# Side-chain swaps in a minibinder against an Hpt domain-containing protein

The target is an Hpt domain-containing protein from Roseobacteraceae.

Target sequence: MINWDRVTELREEIGPEDFAEVVEIFLEEVEQVTSRLETAPSMASLGADLHFLKGGALNLGFNAFSTLCQAGETSCAEGTPESVDIARILQAYAESKAEFQAQLNA

Starting binder sequence: SEALYRRRAEKLKNILIRLAKKLEIKPGAAREVIENYERSVELFRNLETSLREIFKAAYLTIKEIKKAQEAAAQ

Predicted starting complex, target first:
């Protein structure tokens, strides 16, 4: 679900003293979009939203979430945005965040 | 408030400076990233969510410069 090698790389790049704040920034960026998808998704912007979420997922090492965002982005590019399982994508984010925070706090 | 915005912007700038040093970004390229960050901070100071976007863009630019430097070193 999570690429822990990427998480370690991010922590080493940023330094342990700043890591929590940078993670918070990336999480808040992602959550602005996941909140909108949960409450008021737009088929017209779904492809751009998933592209944005894919980038945020890769920064955090959320590989499972990123893979689902990529698949949804591809469906939108192929003209089938209605086939995107938004609920599954949002569930993958919630599961990734919970695992991520549990491991960092352990 | 304007004061809180500027305090957070300065803290995030210092994170970018430390990151550029840690990744050994060439001084000229690092200066350009920080200057663009500062210009963006001032330009968008009245937008509620712009600071996080400005920081993210600067972080990603540093990562791209690092990749280009590694490729050129081969």
């Amino acid at each position: 679900m999570i690429n822990w090698d990427r998480v370690t790389e991010l922590r080493e790049e940023i330094g342990p003293e700043d890591f929590a704040e940078v993670v918070e920034i990336f999480l808040e960026e992602v959550e602005q979009v996941t909140s909108r998808l949960e409450t008021a998704p737009s088929m017209a912007s779904l492809g751009a939203d998933l592209h944005f979420l894919k980038g945020g997922a890769l920064n955090l090492g959320f590989n499972a979430f990123s893979t689902l965002c990529q698949a949804g982005e591809t469906s939108c590019a192929e003209g089938t945005p209605e086939s995107v399982d938004i609920a599954r994508i949002l569930q993958a984010y919630a599961e990734s965040k919970a695992e991520f925070q549990a491991q960092l706090n352990a | 408030s304007e004061a809180l915005y500027r305090r957070r912007a300065e803290k995030l700038k210092n994170i970018l400076i430390r990151l550029a040093k840690k990744l050994e970004i060439k001084p000229g390229a690092a200066r350009e990233v920080i200057e663009n960050y500062e210009r963006s901070v001032e330009l968008f100071r009245n937008l509620e969510t712009s600071l996080r976007e400005i920081f993210k863009a600067a972080y990603l630019t540093i990562k791209e410069i690092k990749k280009a430097q590694e490729a050129a070193a081969q």

All structures and effects on binding are computed predictions, not measurements.

1. Ile15→Met alters a residue in the binder's first helix that rests against target Asp18 and Val22. With this swap, the binder is expected to bind less tightly, and the starting design remains the running best. The mutant cannot be placed reliably on the target, so its contacts are unknown. Branched isoleucine may fit here better than flexible methionine.

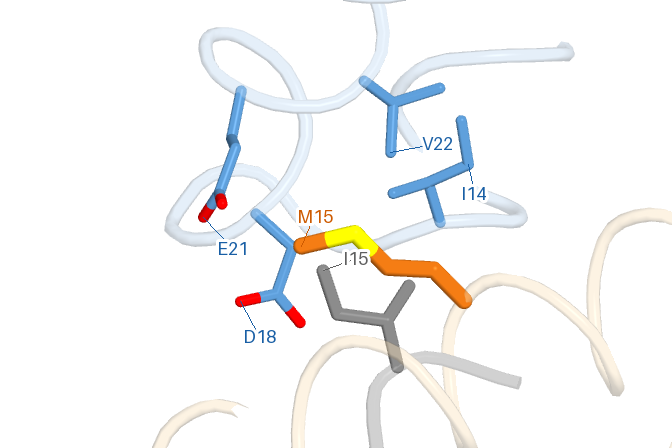
Ile15→Met, with the old side chain in gray, the new one in orange, and target Ile14, Asp18, Glu21 and Val22 in blue. Only one of the repeated predictions is pictured each time, with dashes for its possible hydrogen bonds; a bond that most other predictions lack is treated as absent in the text.

2. Lys11→Gly removes a first-helix side chain that lies against target Glu21 and forms a salt bridge with it. Against the running best, this mutant likely loses on predicted binding. Its position on the target is uncertain. Glycine cannot supply the charge pair and may also loosen the helix.

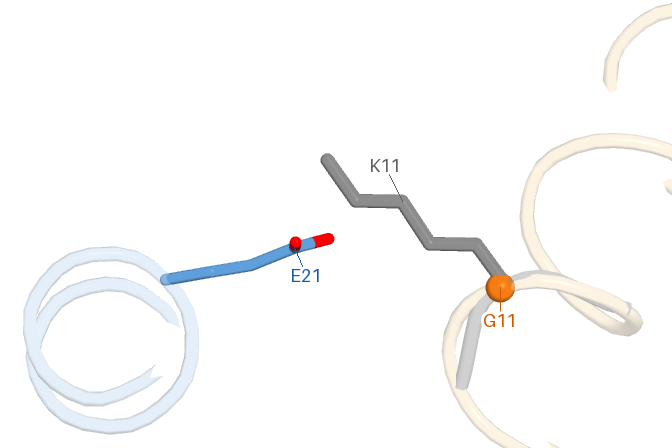
Lys11→Gly near target Glu21, with the mutant laid onto the earlier design's pose.

3. Lys56→Tyr replaces a third-helix lysine that contacts target Glu29. The binder carrying it is predicted to outperform the running best, and the swap is carried forward. The binder shifts on the target, leaving Tyr56 just grazing target Arg6 and Leu10. Binder Arg8 gains packing with target Ile25 and Glu28, and binder Leu12 with target Val22, while binder Arg52 loses its salt bridge to target Glu28. The benefit may owe more to this repositioning than to the ring's own contacts.

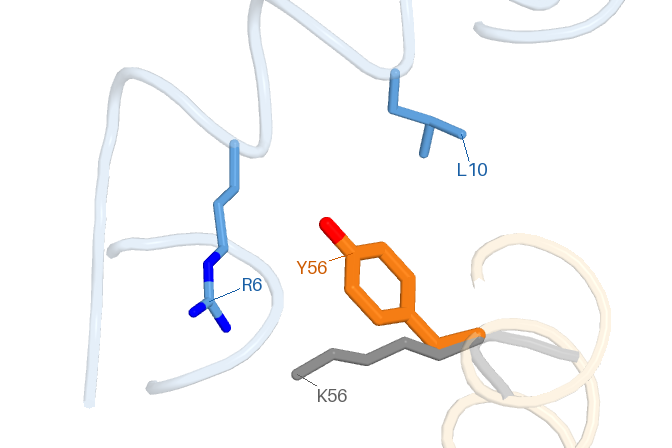
Lys56→Tyr near target Arg6 and Leu10, with the old binder laid onto the new pose.

4. Tyr59→Ile removes a third-helix ring that sits against target Leu10 and Glu13. With isoleucine introduced, modelled affinity holds about steady, and Tyr59 stays. The smaller side chain only brushes target Glu13. The contacts do not explain why the lost packing costs so little.

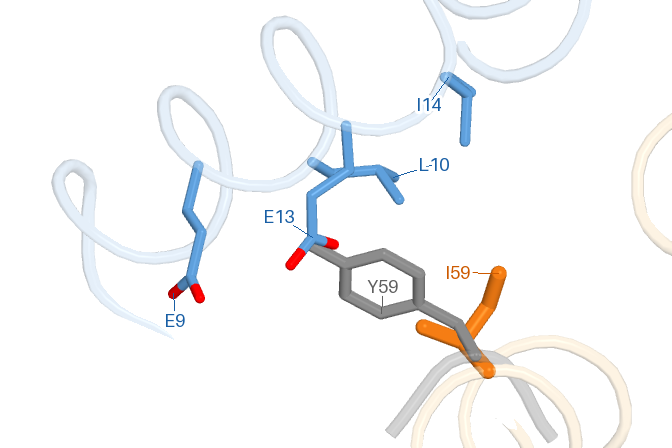
Tyr59→Ile with target Glu9, Leu10, Glu13 and Ile14.

5. Lys63→Glu reverses the charge of a third-helix residue that forms a salt bridge with target Glu9. With this swap, the binder is expected to bind far less tightly. Glu63 finds no stable partner, binder Leu51 loses its backbone hydrogen bond to target Glu29, and binder Tyr59 leaves target Glu13. Repulsion from this acidic stretch of the target probably unsettles the wider interface.

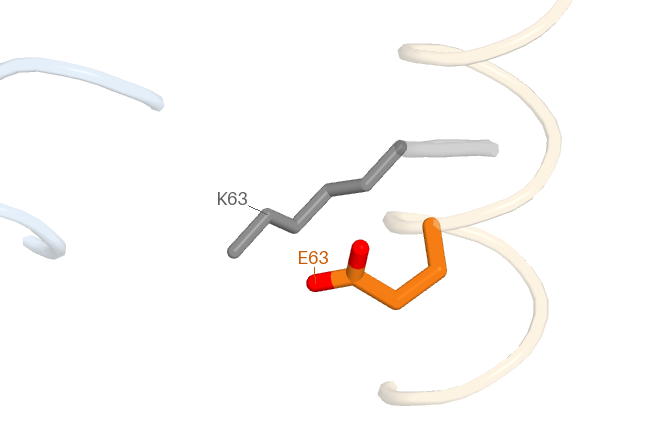
Lys63→Glu, with the old binder laid onto the new pose and no target residue close enough to draw.

6. Lys22→Arg changes a first-helix residue that hydrogen-bonds to the backbone of target Glu13. Against the running best, the mutant likely ties on computed binding and is not kept. Arginine makes the same bond, suggesting that either long, basic donor can serve.

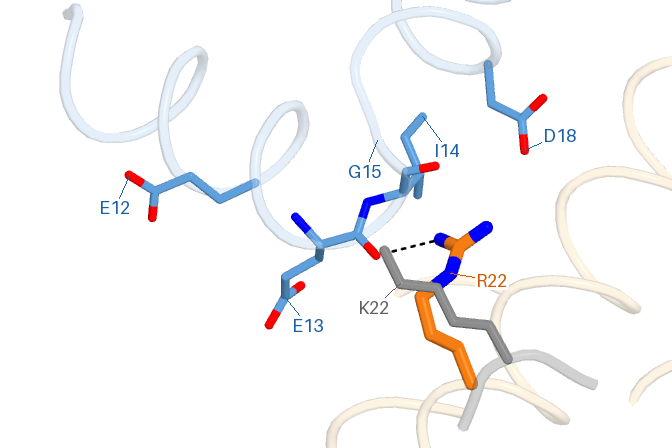
Lys22→Arg with target Glu12, Glu13, Ile14, Gly15 and Asp18.

7. Arg52→Val shortens a third-helix residue that touches target Phe26, Gly55, Gly56 and Asn59. The arginine also forms a salt bridge with target Glu29 and hydrogen bonds with the target's Asn59 and Phe52 backbone. The binder carrying valine is predicted to outperform the running best by a wide margin and takes its place. Val52 nestles against target Ile25 and Phe26, with a backbone hydrogen bond to target Glu29. Binder Glu48 now reaches target Ala48 and His51, and binder Glu53 reaches target Gly55, although binder Leu19 leaves target Glu13. A compact nonpolar side chain probably suits this hydrophobic patch and lets its neighbors approach.

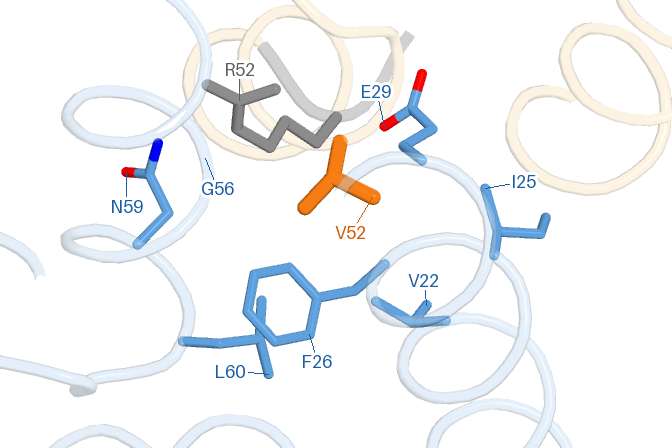
Arg52→Val with target Val22, Ile25, Phe26, Glu29, Gly56, Asn59 and Leu60.

8. Leu51→Lys adds a charge at a third-helix position with a backbone hydrogen bond to target Glu29. With lysine introduced, predicted affinity falls. Lys51 keeps that bond and adds packing and a salt bridge with the same glutamate, so the contacts do not account for the decline. The new charge pair may not repay the cost of shedding water.

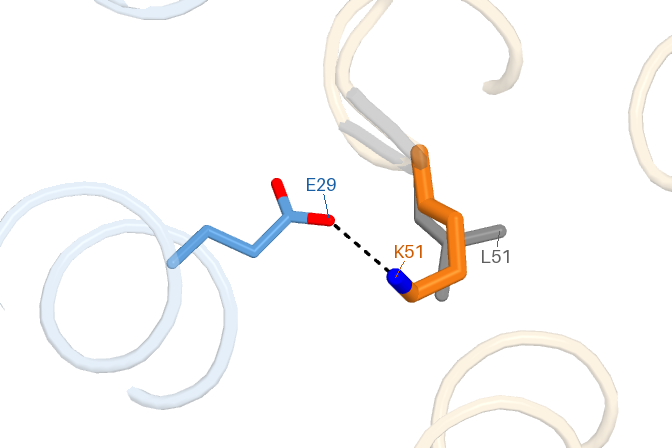
Leu51→Lys with target Glu29.

9. Arg8→Val replaces a first-helix residue that lies along target Ile25 and Glu28, forming a salt bridge with the latter. With this swap, the binder is expected to bind about as tightly, and Arg8 stays. Val8 retains only the Ile25 contact. Binder Ser50 gains a hydrogen bond to target Glu29, while binder Leu12 loses touch with target Val22. The salt bridge appears dispensable, or else its loss is offset.

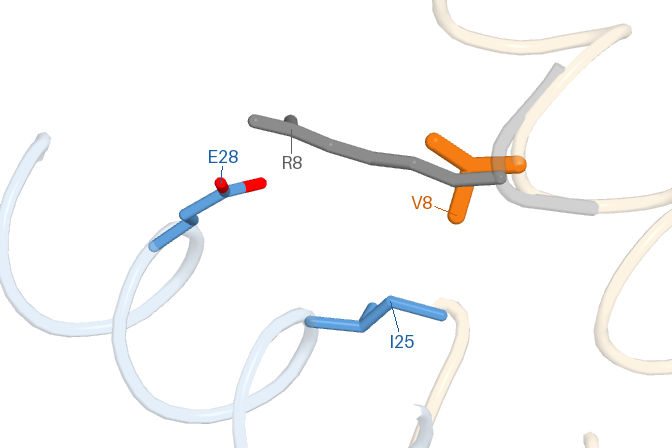
Arg8→Val with target Ile25 and Glu28.

10. Leu23→Asn puts a polar group at a first-helix position that only skims target Glu13. Against the running best, it likely ties on modelled binding and is set aside. Asn23 makes equally faint contact, suggesting that this position contributes little to the interface.

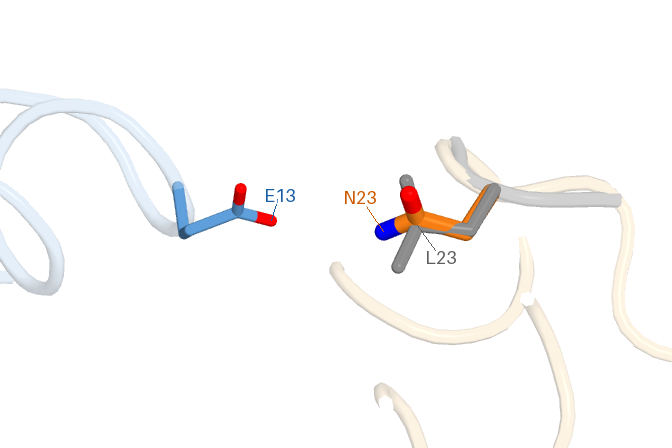
Leu23→Asn with target Glu13.

11. Glu53→Trp enlarges a third-helix residue that rests on target Gly55. The binder carrying it is predicted to underperform the running best. Trp53 still meets that glycine, but binder Glu48 loses contact with target Ala48 and His51. The bulky ring may prop the neighboring binder loop away from the target.

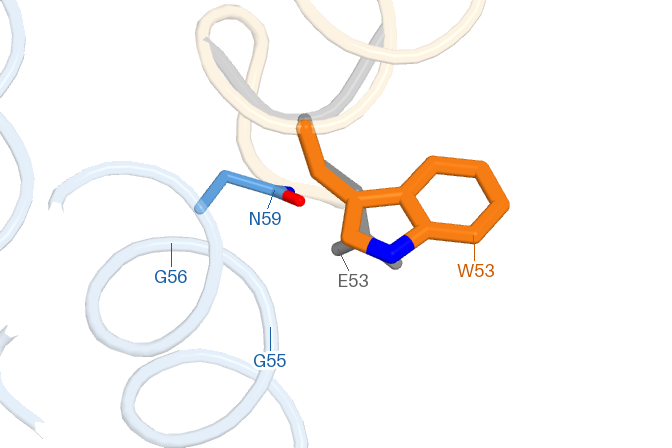
Glu53→Trp with target Gly55, Gly56 and Asn59.

12. Tyr56→Asn replaces a ring that now lies against target Arg6, Leu10 and Asn59 and hydrogen-bonds to that arginine. With asparagine introduced, computed affinity drops. Asn56 touches and hydrogen-bonds to target Asn59 but reaches neither of the other partners. It is probably too short to cover this surface.

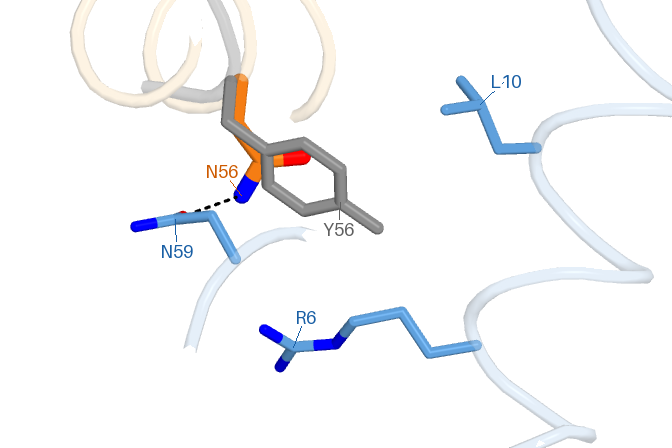
Tyr56→Asn with target Arg6, Leu10 and Asn59.

13. Tyr56→Arg exchanges the same ring, in contact with target Arg6, Leu10 and Asn59, for a long basic side chain. With this swap, the binder is expected to bind less tightly. Arg56 touches target Arg6 and Asn59 but misses Leu10, while binder Glu53 gains contact with target Asn59. Lost nonpolar packing and repulsion between the two arginines are plausible causes.

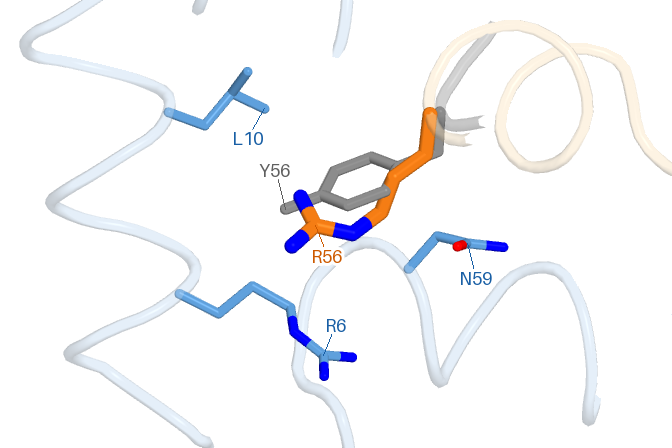
Tyr56→Arg with target Arg6, Leu10 and Asn59.

14. Glu48→Pro changes a residue in the loop before the binder's third helix, where it meets target Ala48 and His51. Against the running best, this mutant likely wins on predicted binding and is carried forward. Pro48 touches the same residues, so the contacts alone do not explain the gain. Proline may stiffen the loop in a shape suited to the target.

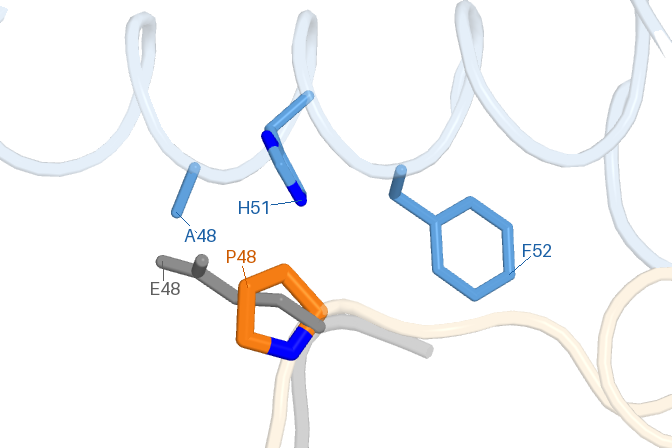
Binder Glu48→Pro with target Ala48, His51 and Phe52.

15. Tyr56→Leu puts an aliphatic side chain in place of the ring spanning target Arg6, Leu10 and Asn59. The binder carrying it is predicted to fall short of the running best. Leu56 keeps target Leu10 and Asn59 but loses Arg6, while binder Tyr59 picks up target Ile14. Hydrophobicity alone seems unable to replace the reach of tyrosine.

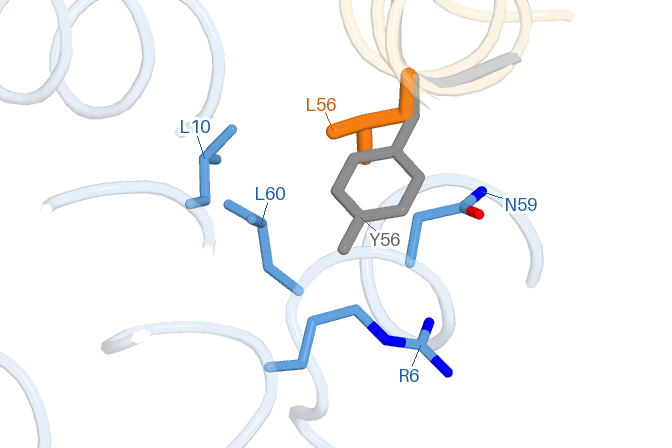
Tyr56→Leu with target Arg6, Leu10, Asn59 and Leu60.

16. Tyr56→Arg recurs, now in the binder containing Pro48, where the tyrosine still contacts target Arg6, Leu10 and Asn59. With arginine introduced, modelled affinity falls. Arg56 again meets target Arg6 and Asn59 without engaging Leu10. The repeat supports the inference that a positive charge is poorly suited beside target Arg6.

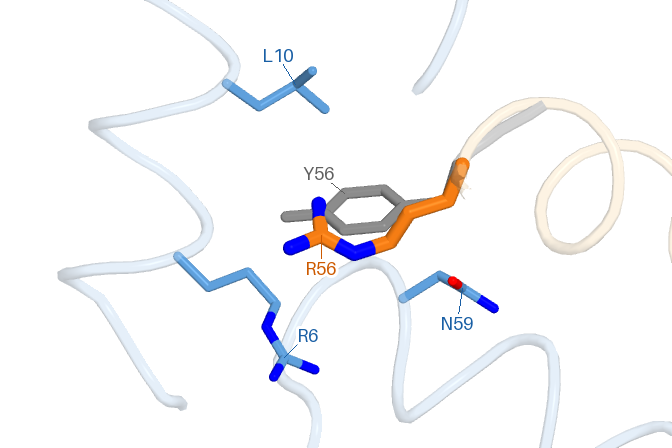
Tyr56→Arg beside target Arg6, Leu10 and Asn59.

17. Lys11→Arg preserves the charge of a first-helix residue that leans on target Glu21. With this swap, the binder is expected to bind about as tightly, and Lys11 stays. Arg11 contacts target Glu21 and Ile25 and forms salt bridges with target Glu21 and Glu24. Given the glycine result, a long basic side chain may be useful here, with extra charge pairs adding little.

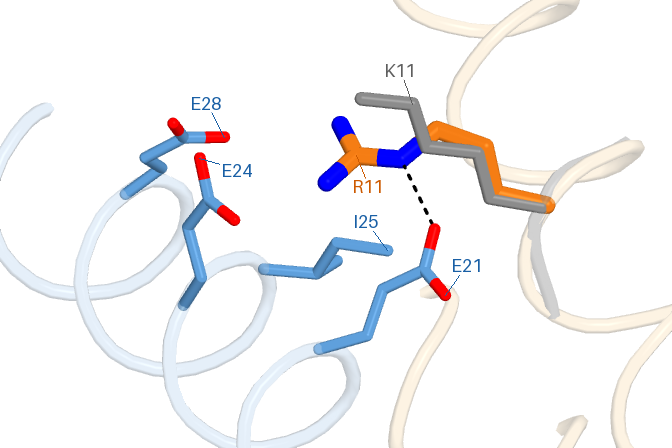
Lys11→Arg with target Glu21, Glu24, Ile25 and Glu28.

The best design overall carries Glu48→Pro/Arg52→Val/Lys56→Tyr. It is predicted to bind far better than the starting design, and its interface is modelled with confidence.

Final binder sequence: SEALYRRRAEKLKNILIRLAKKLEIKPGAAREVIENYERSVELFRNLPTSLVEIFYAAYLTIKEIKKAQEAAAQ

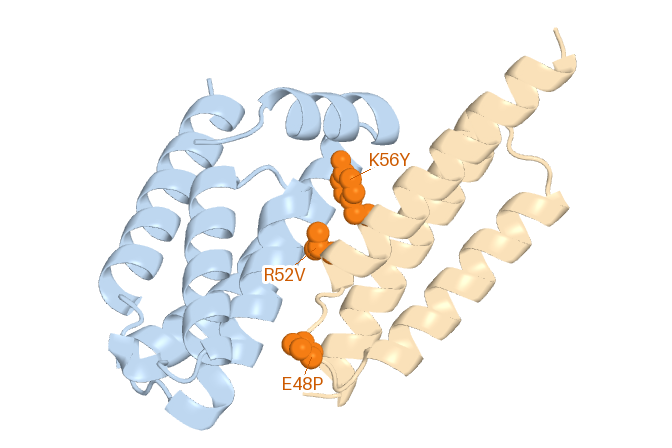
The whole final complex, with the target in pale blue, the binder in pale orange, and side chains that differ from the start as orange spheres.

The predictions favor a binder that covers the target's nonpolar Leu10, Ile14, Val22, Ile25 and Phe26 with two helices and offers basic side chains to the surrounding acidic residues. On the binder's third helix, they favor a compact hydrophobe such as Val52 against target Ile25 and Phe26, and a broad ring such as Tyr56 across target Arg6, Leu10 and Asn59. They also favor a positive charge at binder position 63, facing target Glu9, and proline at loop position 48. On the binder's first helix, Leu12, Ile15 and Leu19 supply nonpolar packing, and lysine or arginine serves at positions 11 and 22. Binder positions 8, 23 and 59 each tolerate the one alternative tried.

The predictions weigh most heavily against glutamate at binder position 63, and against arginine in place of valine at 52. They also disfavor basic or smaller side chains at 56, tryptophan at 53, lysine at 51, methionine at 15 and glycine at 11. Added salt bridges do not by themselves improve predicted binding in this series, and the fit of each side chain appears to matter more than how many residues it touches.